# Side-chain changes in a minibinder against an HPr domain-containing protein

A phenylalanine on a helix, accompanied by a tyrosine, isoleucines and leucines, marked the site on this target, an HPr domain-containing protein from Eubacteriales. Every structure and binding outcome described here was computed by a model, and none was measured.

Target sequence: MTFYVKLNEINDVYKLVETLLAFNGEVDMTSGRYTVDGRSILGIFSLDLRKPVKVTLHKGQGEDADKGMDALMEKLKPFLCDPE

Starting minibinder, 83 residues: SIRALKKALEFLQQVNPSIKILQVIIDDIKSFLKDNPEIFSKEIRDSSIKELESIAVYLEIHGNSKKVRKDLIEILKNLIENA

Folding the sequences together gives this model.
């Protein structure tokens, strides 16, 4: 699952990471050629945040892999943007 | 890069993070020091990692997010000053 976010303020990074900590799986964030762990605060701060950041979710294993995805995506709505 | 450390300092000065986010930040700073040995002397890296490990244990035992936030701010200021 892939989408783009725009992180305009430092508090956006806090809210995004706090939301993504609940995700069951791996999170990658990509800007240009650089990919970081989307749950790493310093990792995100090393990216070029002037541009939209590509977020890739890799669902985990088990019967609960899809649990809470609707609630997660609802919390992400304020950050969603179009590709460049 | 040092810009990431400066952003983390700004973040901690503006936000009162949850215990979980403070744990993420502690781990991130430790990894940054290990991944960038050319920026800081071995003495600074080793002492900062040891201090961060002590703070992580303190946070786990006591859950005092205010004290940990203050301690992390001081660690980041020292690292940026000595970069």
């Amino acid at each position: 699952m892939t989408f783009y976010v725009k992180l305009n303020e430092i508090n956006d990074v806090y809210k995004l990471v706090e939301t993504l900590l609940a995700f069951n799986g791996e999170v990658d964030m990509t800007s240009g050629r650089y990919t970081v762990d989307g749950r790493s605060i310093l990792g995100i701060f090393s990216l070029d945040l002037r541009k939209p950041v590509k977020v890739t979710l890799h669902k985990g294993q088990g019967e609960d892999a899809d649990k809470g995805m609707d609630a997660l995506m609802e919390k992400l709505k304020p950050f969603l943007c179009d590709p460049e | 890069s040092i810009r990431a450390l400066k952003k983390a300092l700004e973040f901690l000065q503006q936000v009162n993070p949850s215990i979980k986010i403070l744990q993420v930040i502690i781990d991130d700073i430790k990894s940054f020091l290990k991944d960038n040995p050319e920026i800081f002397s071995k003495e600074i890296r080793d002492s900062s990692i040891k201090e961060l490990e002590s703070i992580a244990v303190y946070l786990e035992i006591h859950g005092n997010s205010k004290k940990v936030r203050k301690d992390l701010i001081e660690i980041l200021k020292n690292l940026i000053e000595n970069a």

That phenylalanine, target F45, met A4, K7 and F11 of the binder's first helix. The following loop reached target Y14 and E18, and the second helix extended to target S40, I41 and L42. Below, target residues are always labelled as such, and all others belong to the binder. Each trial modified the incumbent, the best design up to that point.

## Trial 1: L5->D

The change L5->D, in helix 1, left predicted binding about the same, and the incumbent stayed. Leucine had rested against target L42, which aspartate only grazed. A8 picked up contact with that residue, perhaps making up the loss.

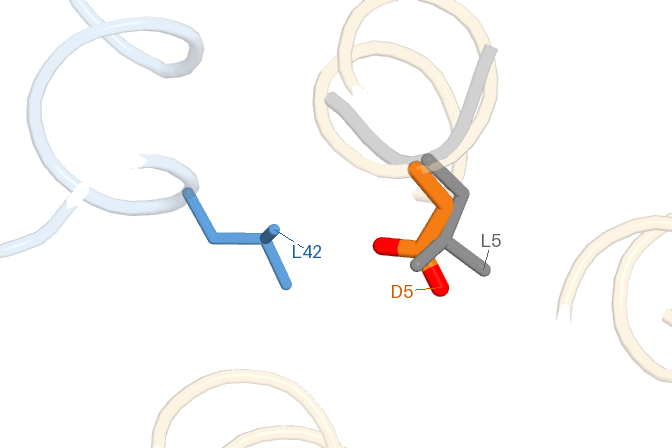
L5->D beside target L42, with the old side chain gray, the new one orange and the target blue. In every panel, a dashed line is a polar contact in that particular model; the description keeps to bonds found in a majority of the models.

## Trial 2: L5->K

With L5->K, the design was predicted to bind far worse. Lysine also gave up most of the contact with target L42, but this time A8 did not step in. Since aspartate was tolerated, losing leucine could hardly be the whole cause; lysine's positive charge or length may have mattered.

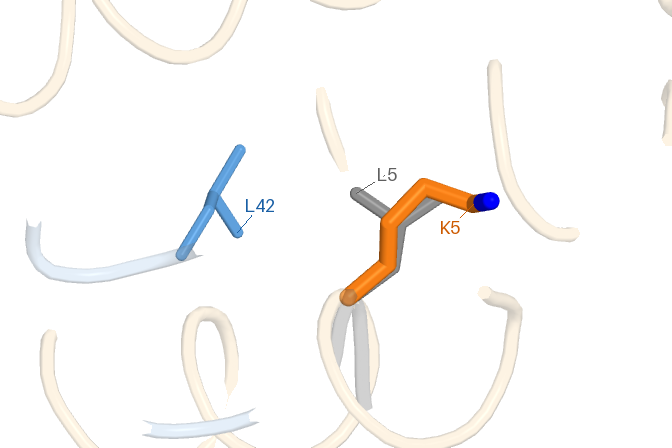
L5->K beside target L42.

## Trial 3: D28->F

In helix 2, D28->F was predicted to destabilize the complex severely. Aspartate had hydrogen-bonded to target S40 and to the backbone of target I41 and L42. A carboxylate suits the exposed amides at the start of a helix, whereas a bulky phenyl ring cannot replace such bonds. The variant could not be placed reliably on the target.

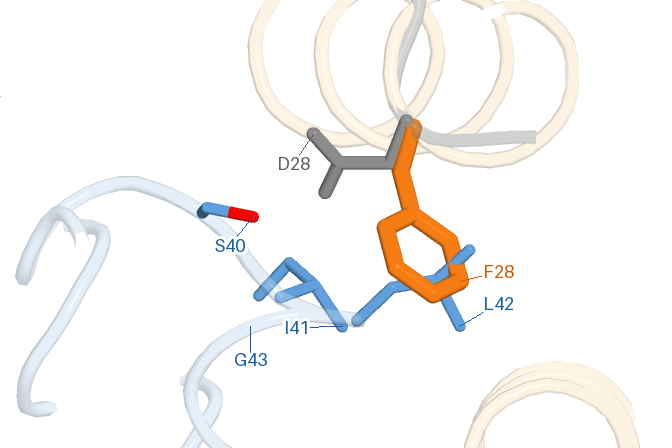
D28->F laid onto the earlier design's pose, with target S40, I41, L42 and G43.

## Trial 4: N16->A and D28->N

Together, N16->A and D28->N came out behind in the prediction. Loop position 16 only brushed target Y14 before and after. Asparagine at 28 kept the backbone bonds to target I41 and L42 but lost the bond to target S40, while I21 and V24 gained contact with target I41. Losing that bond and the charge plausibly hurt, although neither change was tested alone.

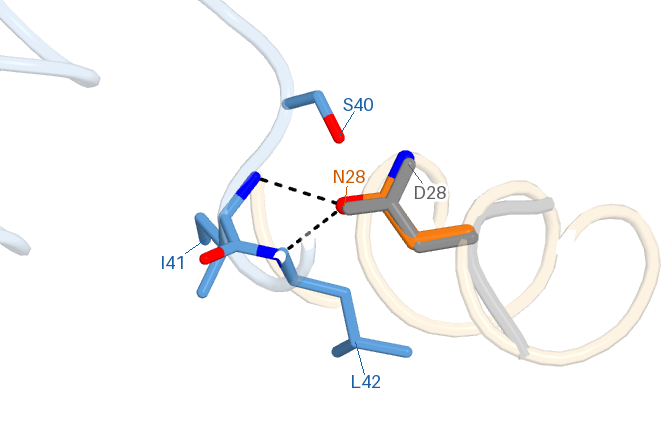
D28->N with target S40, I41 and L42.

## Trial 5: I21->T and D28->P

The design carrying I21->T and D28->P was expected to be a much weaker binder. Its position on the target was uncertain. I21 had lain against target Y14, V17 and E18, and threonine offered less nonpolar surface. Proline removed the carboxylate at 28 and may have distorted helix 2. Either change could have been responsible.

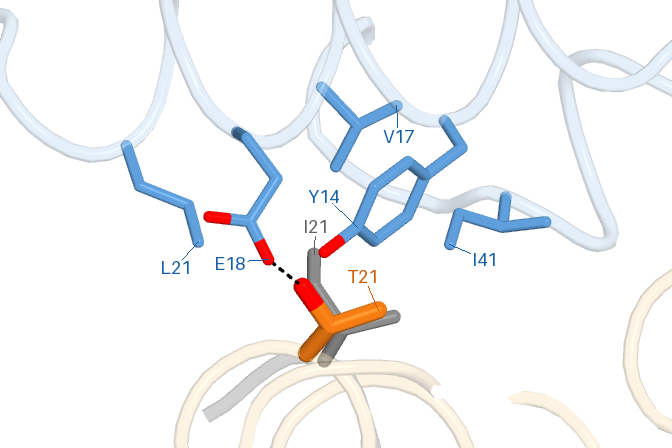
I21->T with target Y14, V17, E18, L21 and I41.

## Trial 6: K7->I and I21->L

Pairing K7->I with I21->L put the design far behind in the prediction. K7 had leaned on target F45, and I21 on the helix bearing target Y14, but no trustworthy arrangement emerged for their replacements. Both were hydrophobic, suggesting that greasiness could not substitute for shape at one or both positions.

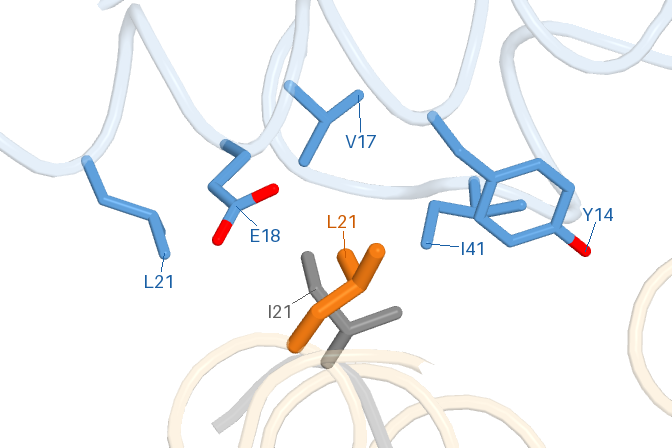
I21->L with target Y14, V17, E18, L21 and I41.

## Trial 7: K7->Y

The K7->Y variant was predicted to bind worse. Tyrosine met target F45 as lysine had, but the loop's hydrogen bond from S18 to target E18 disappeared. Accommodating a rigid ring in place of a flexible chain may have shifted the binder.

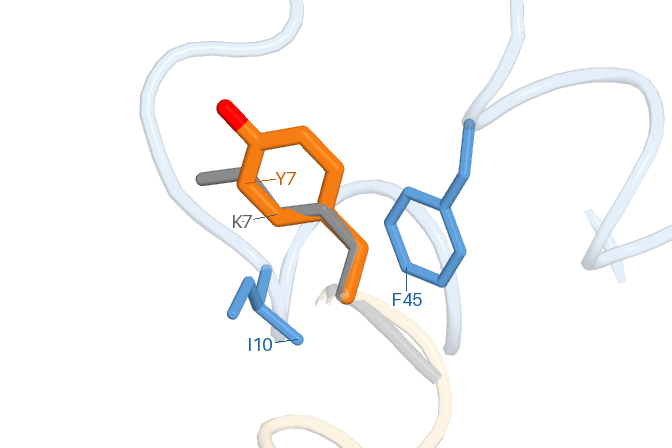
K7->Y with target I10 and F45.

## Trial 8: R3->I

Near the start of helix 1, R3->I made no real difference to the prediction and was not kept. Arginine had only skimmed target F45, S46 and L47, and isoleucine found no lasting contact, so apparently little was at stake.

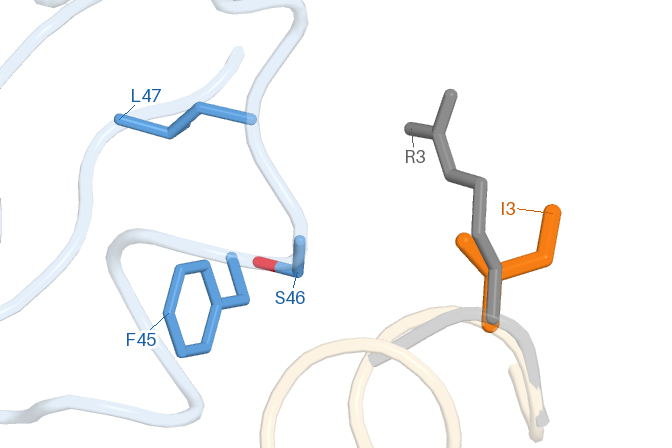
R3->I with target F45, S46 and L47.

## Trial 9: D28->G

A much weaker binder was expected from D28->G. Glycine removed the side chain that bonded to target S40, I41 and L42, and no dependable binding mode remained. It may also have loosened helix 2, but the missing carboxylate was the feature shared by every variant at this position.

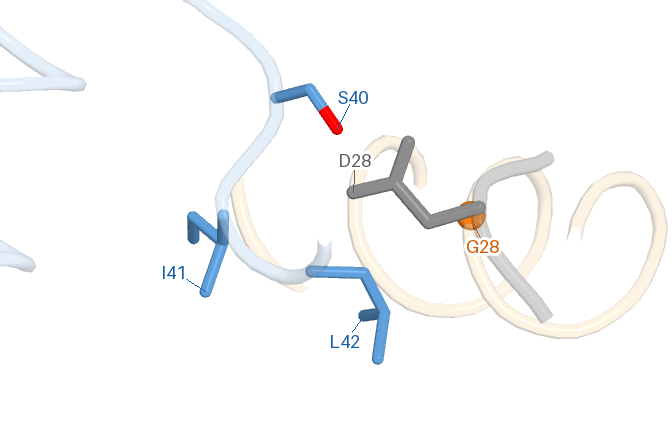
D28->G with target S40, I41 and L42.

## Trial 10: I25->L

I25->L, in helix 2, came out level in the prediction, leaving the incumbent in place. Leucine retained the contact with target I41 and added target L42, while V24 also reached target I41. The extra contacts brought no evident benefit.

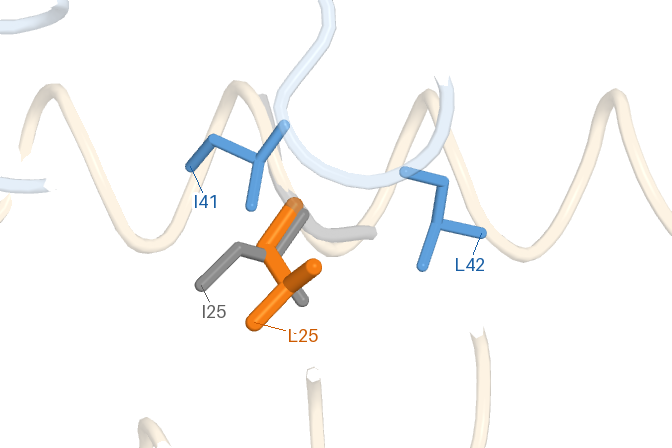
I25->L with target I41 and L42.

## Trial 11: S18->P

The loop change S18->P was predicted to destabilize the complex. Serine's hydrogen bond to target E18 gave way to proline lying against target Y14. A8 gained target F45, and I21 and V24 gained target I41, but E10 lost target I10. The new nonpolar contacts apparently did not repay the losses or the stiffer loop.

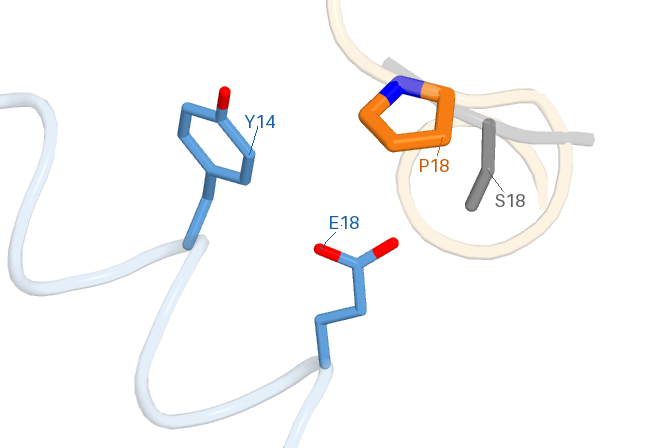
S18->P with target Y14 and E18.

## Trial 12: A4->P

A4->P was predicted to stabilize the complex, and this design became the incumbent. Alanine had touched target F45 and S46; proline sat against target L42 and S46, and A8 replaced L5 against target L42. Proline is often tolerated in a helix's first turn, where its ring may have supplied a rigid nonpolar surface at little cost.

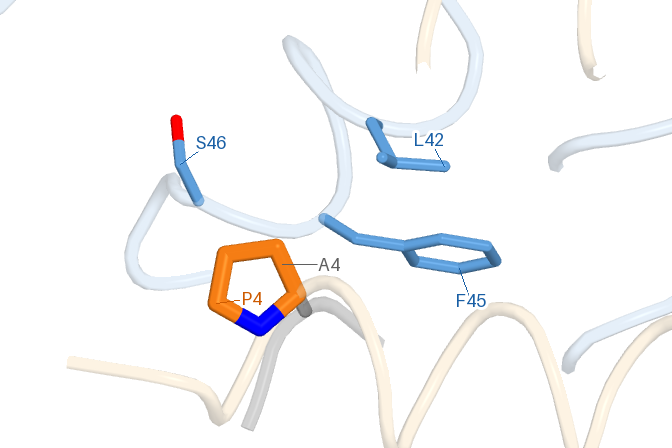
A4->P with target L42, F45 and S46.

## Trial 13: K20->W

Against the new incumbent, K20->W came out far behind in the prediction. This helix 2 lysine had scarcely reached target L21, whereas tryptophan pressed against target L21 and A22, and V24 also met target L21. These added contacts did not explain the setback.

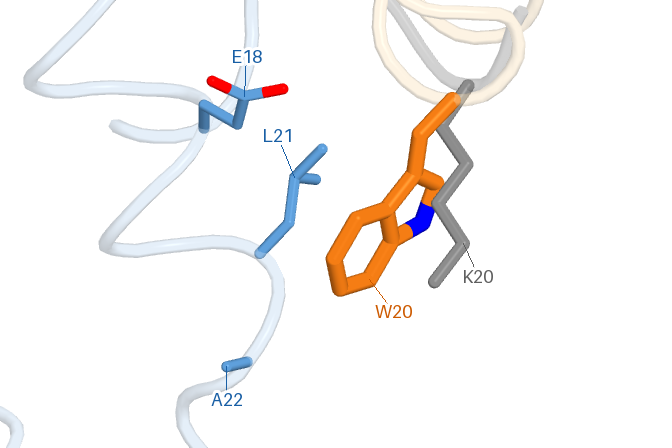
K20->W with target E18, L21 and A22.

## Trial 14: E10->L and P17->I

Combining E10->L and P17->I was expected to give a weaker binder. In helix 1, leucine largely lost glutamate's contact with target I10; in the loop, isoleucine engaged target Y14 more fully than proline had. F11 gained target I41 and V24 gained target L21, while A8 lost target L42. Lost packing or a more flexible loop could each have contributed.

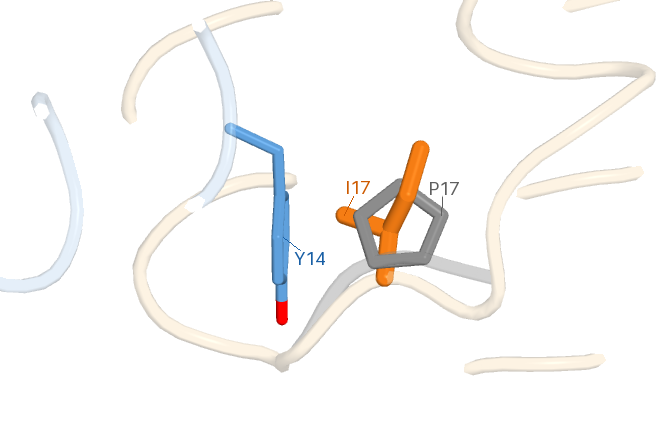
P17->I beside target Y14.

## Trial 15: F11->W

With F11->W in helix 1, the design was predicted to bind much worse. Tryptophan kept the contacts with target I10, Y14 and F45, added target I41 and hydrogen-bonded to the backbone of target I10. Around it, A8 moved from target L42 to target F45, L5 and V24 gained contacts, and S18 lost a backbone hydrogen bond to target Y14. The larger ring may have crowded this hydrophobic patch.

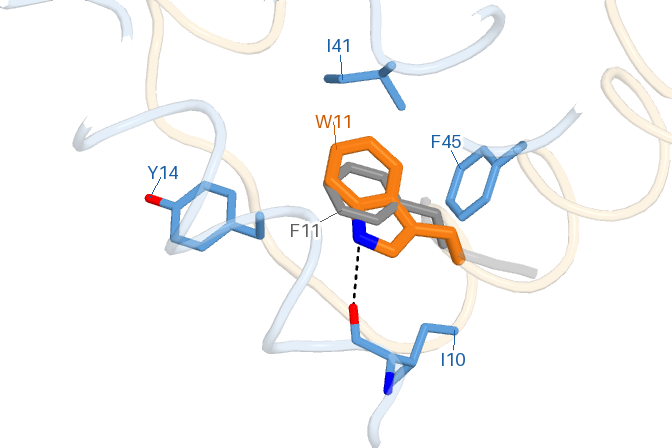
F11->W with target I10, Y14, I41 and F45.

## Trial 16: R3->Y and D46->V

R3->Y with D46->V came out ahead in the prediction, and both changes were carried forward. In the incumbent, R3 had hydrogen-bonded to the backbone of target S46; tyrosine merely brushed target F45. Binder position 46, in helix 3, had no persistent target contact in either form, while F11 gained target I41. The contacts gave no clear explanation, and neither change could be credited alone.

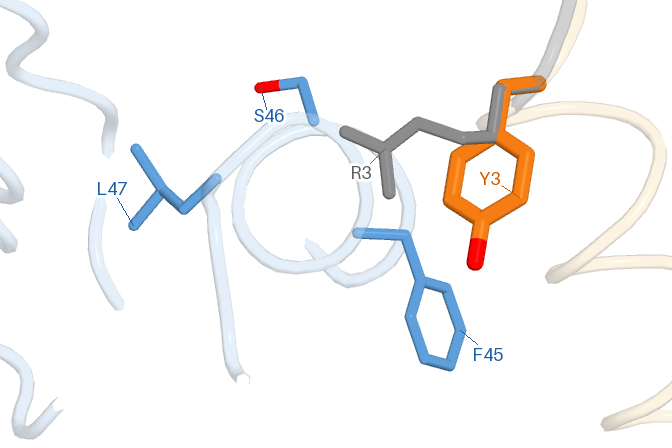
R3->Y with target F45, S46 and L47.

## Trial 17: F11->L

The F11->L variant was expected to be a stronger binder and took over as incumbent. Leucine touched target I10, Y14, I41 and F45, just as phenylalanine had, and P4 displaced A8 against target L42. Taken with the tryptophan result, this suggested that a smaller, more adaptable side chain fitted the patch better.

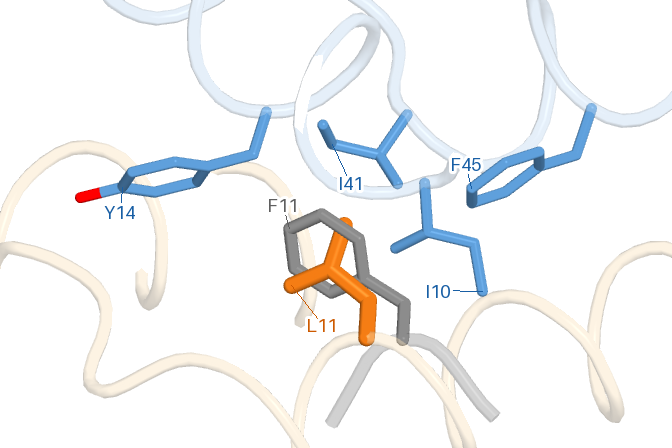
F11->L with target I10, Y14, I41 and F45.

## Trial 18: K20->S

Predicted binding was essentially unchanged by K20->S, which was not adopted. Serine, like lysine, made only glancing contact with target L21. The earlier tryptophan penalty therefore probably reflected added bulk more than lost charge.

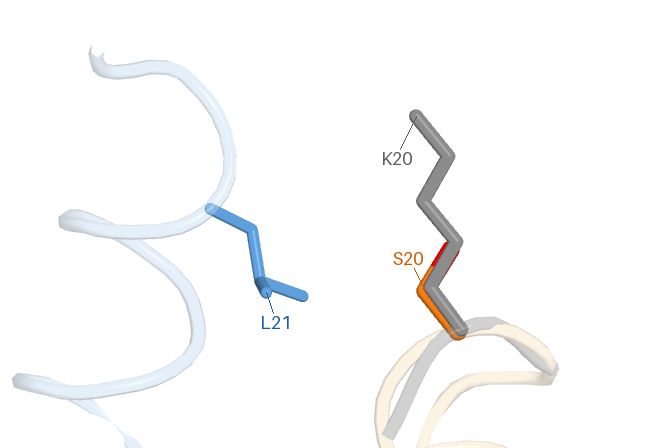
K20->S beside target L21.

## The final design

The best design, from trial 17, carried R3->Y, A4->P, F11->L and D46->V. It was predicted to bind far better than the starting design, with a confidently modelled interface.

Final sequence: SIYPLKKALELLQQVNPSIKILQVIIDDIKSFLKDNPEIFSKEIRVSSIKELESIAVYLEIHGNSKKVRKDLIEILKNLIENA

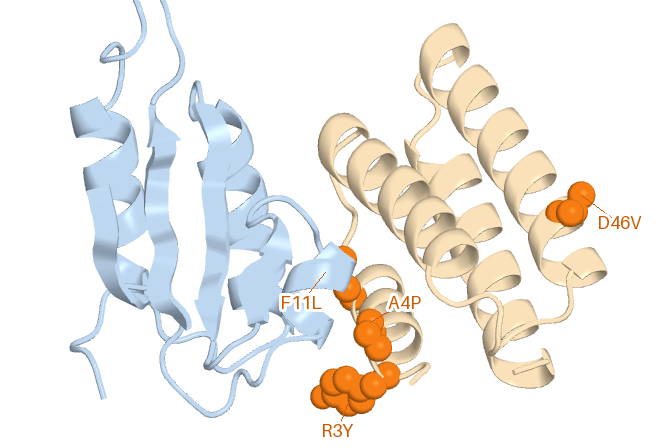
The final complex, with the target pale blue, the binder pale orange and side chains that differ from the start as orange spheres.

## What this target wants from a binder

The predictions favored a polar anchor beside a closely fitted hydrophobic patch. The anchor was D28, bonded to target S40 and the backbone of target I41 and L42. On the patch formed by target I10, Y14, I41 and F45, position 11 did best with leucine, ahead of phenylalanine and far ahead of tryptophan. Proline suited position 4, against target L42, F45 and S46.

Around these, the predictions favored keeping K7 along target F45, a hydrogen-bonding S18 in the loop and either isoleucine or leucine at 25. E10 and I21 also seemed worth retaining, although they were changed only in pairs. The changes to avoid were replacing D28, or introducing tryptophan at 11 or 20, lysine at 5, tyrosine at 7 or proline at 18.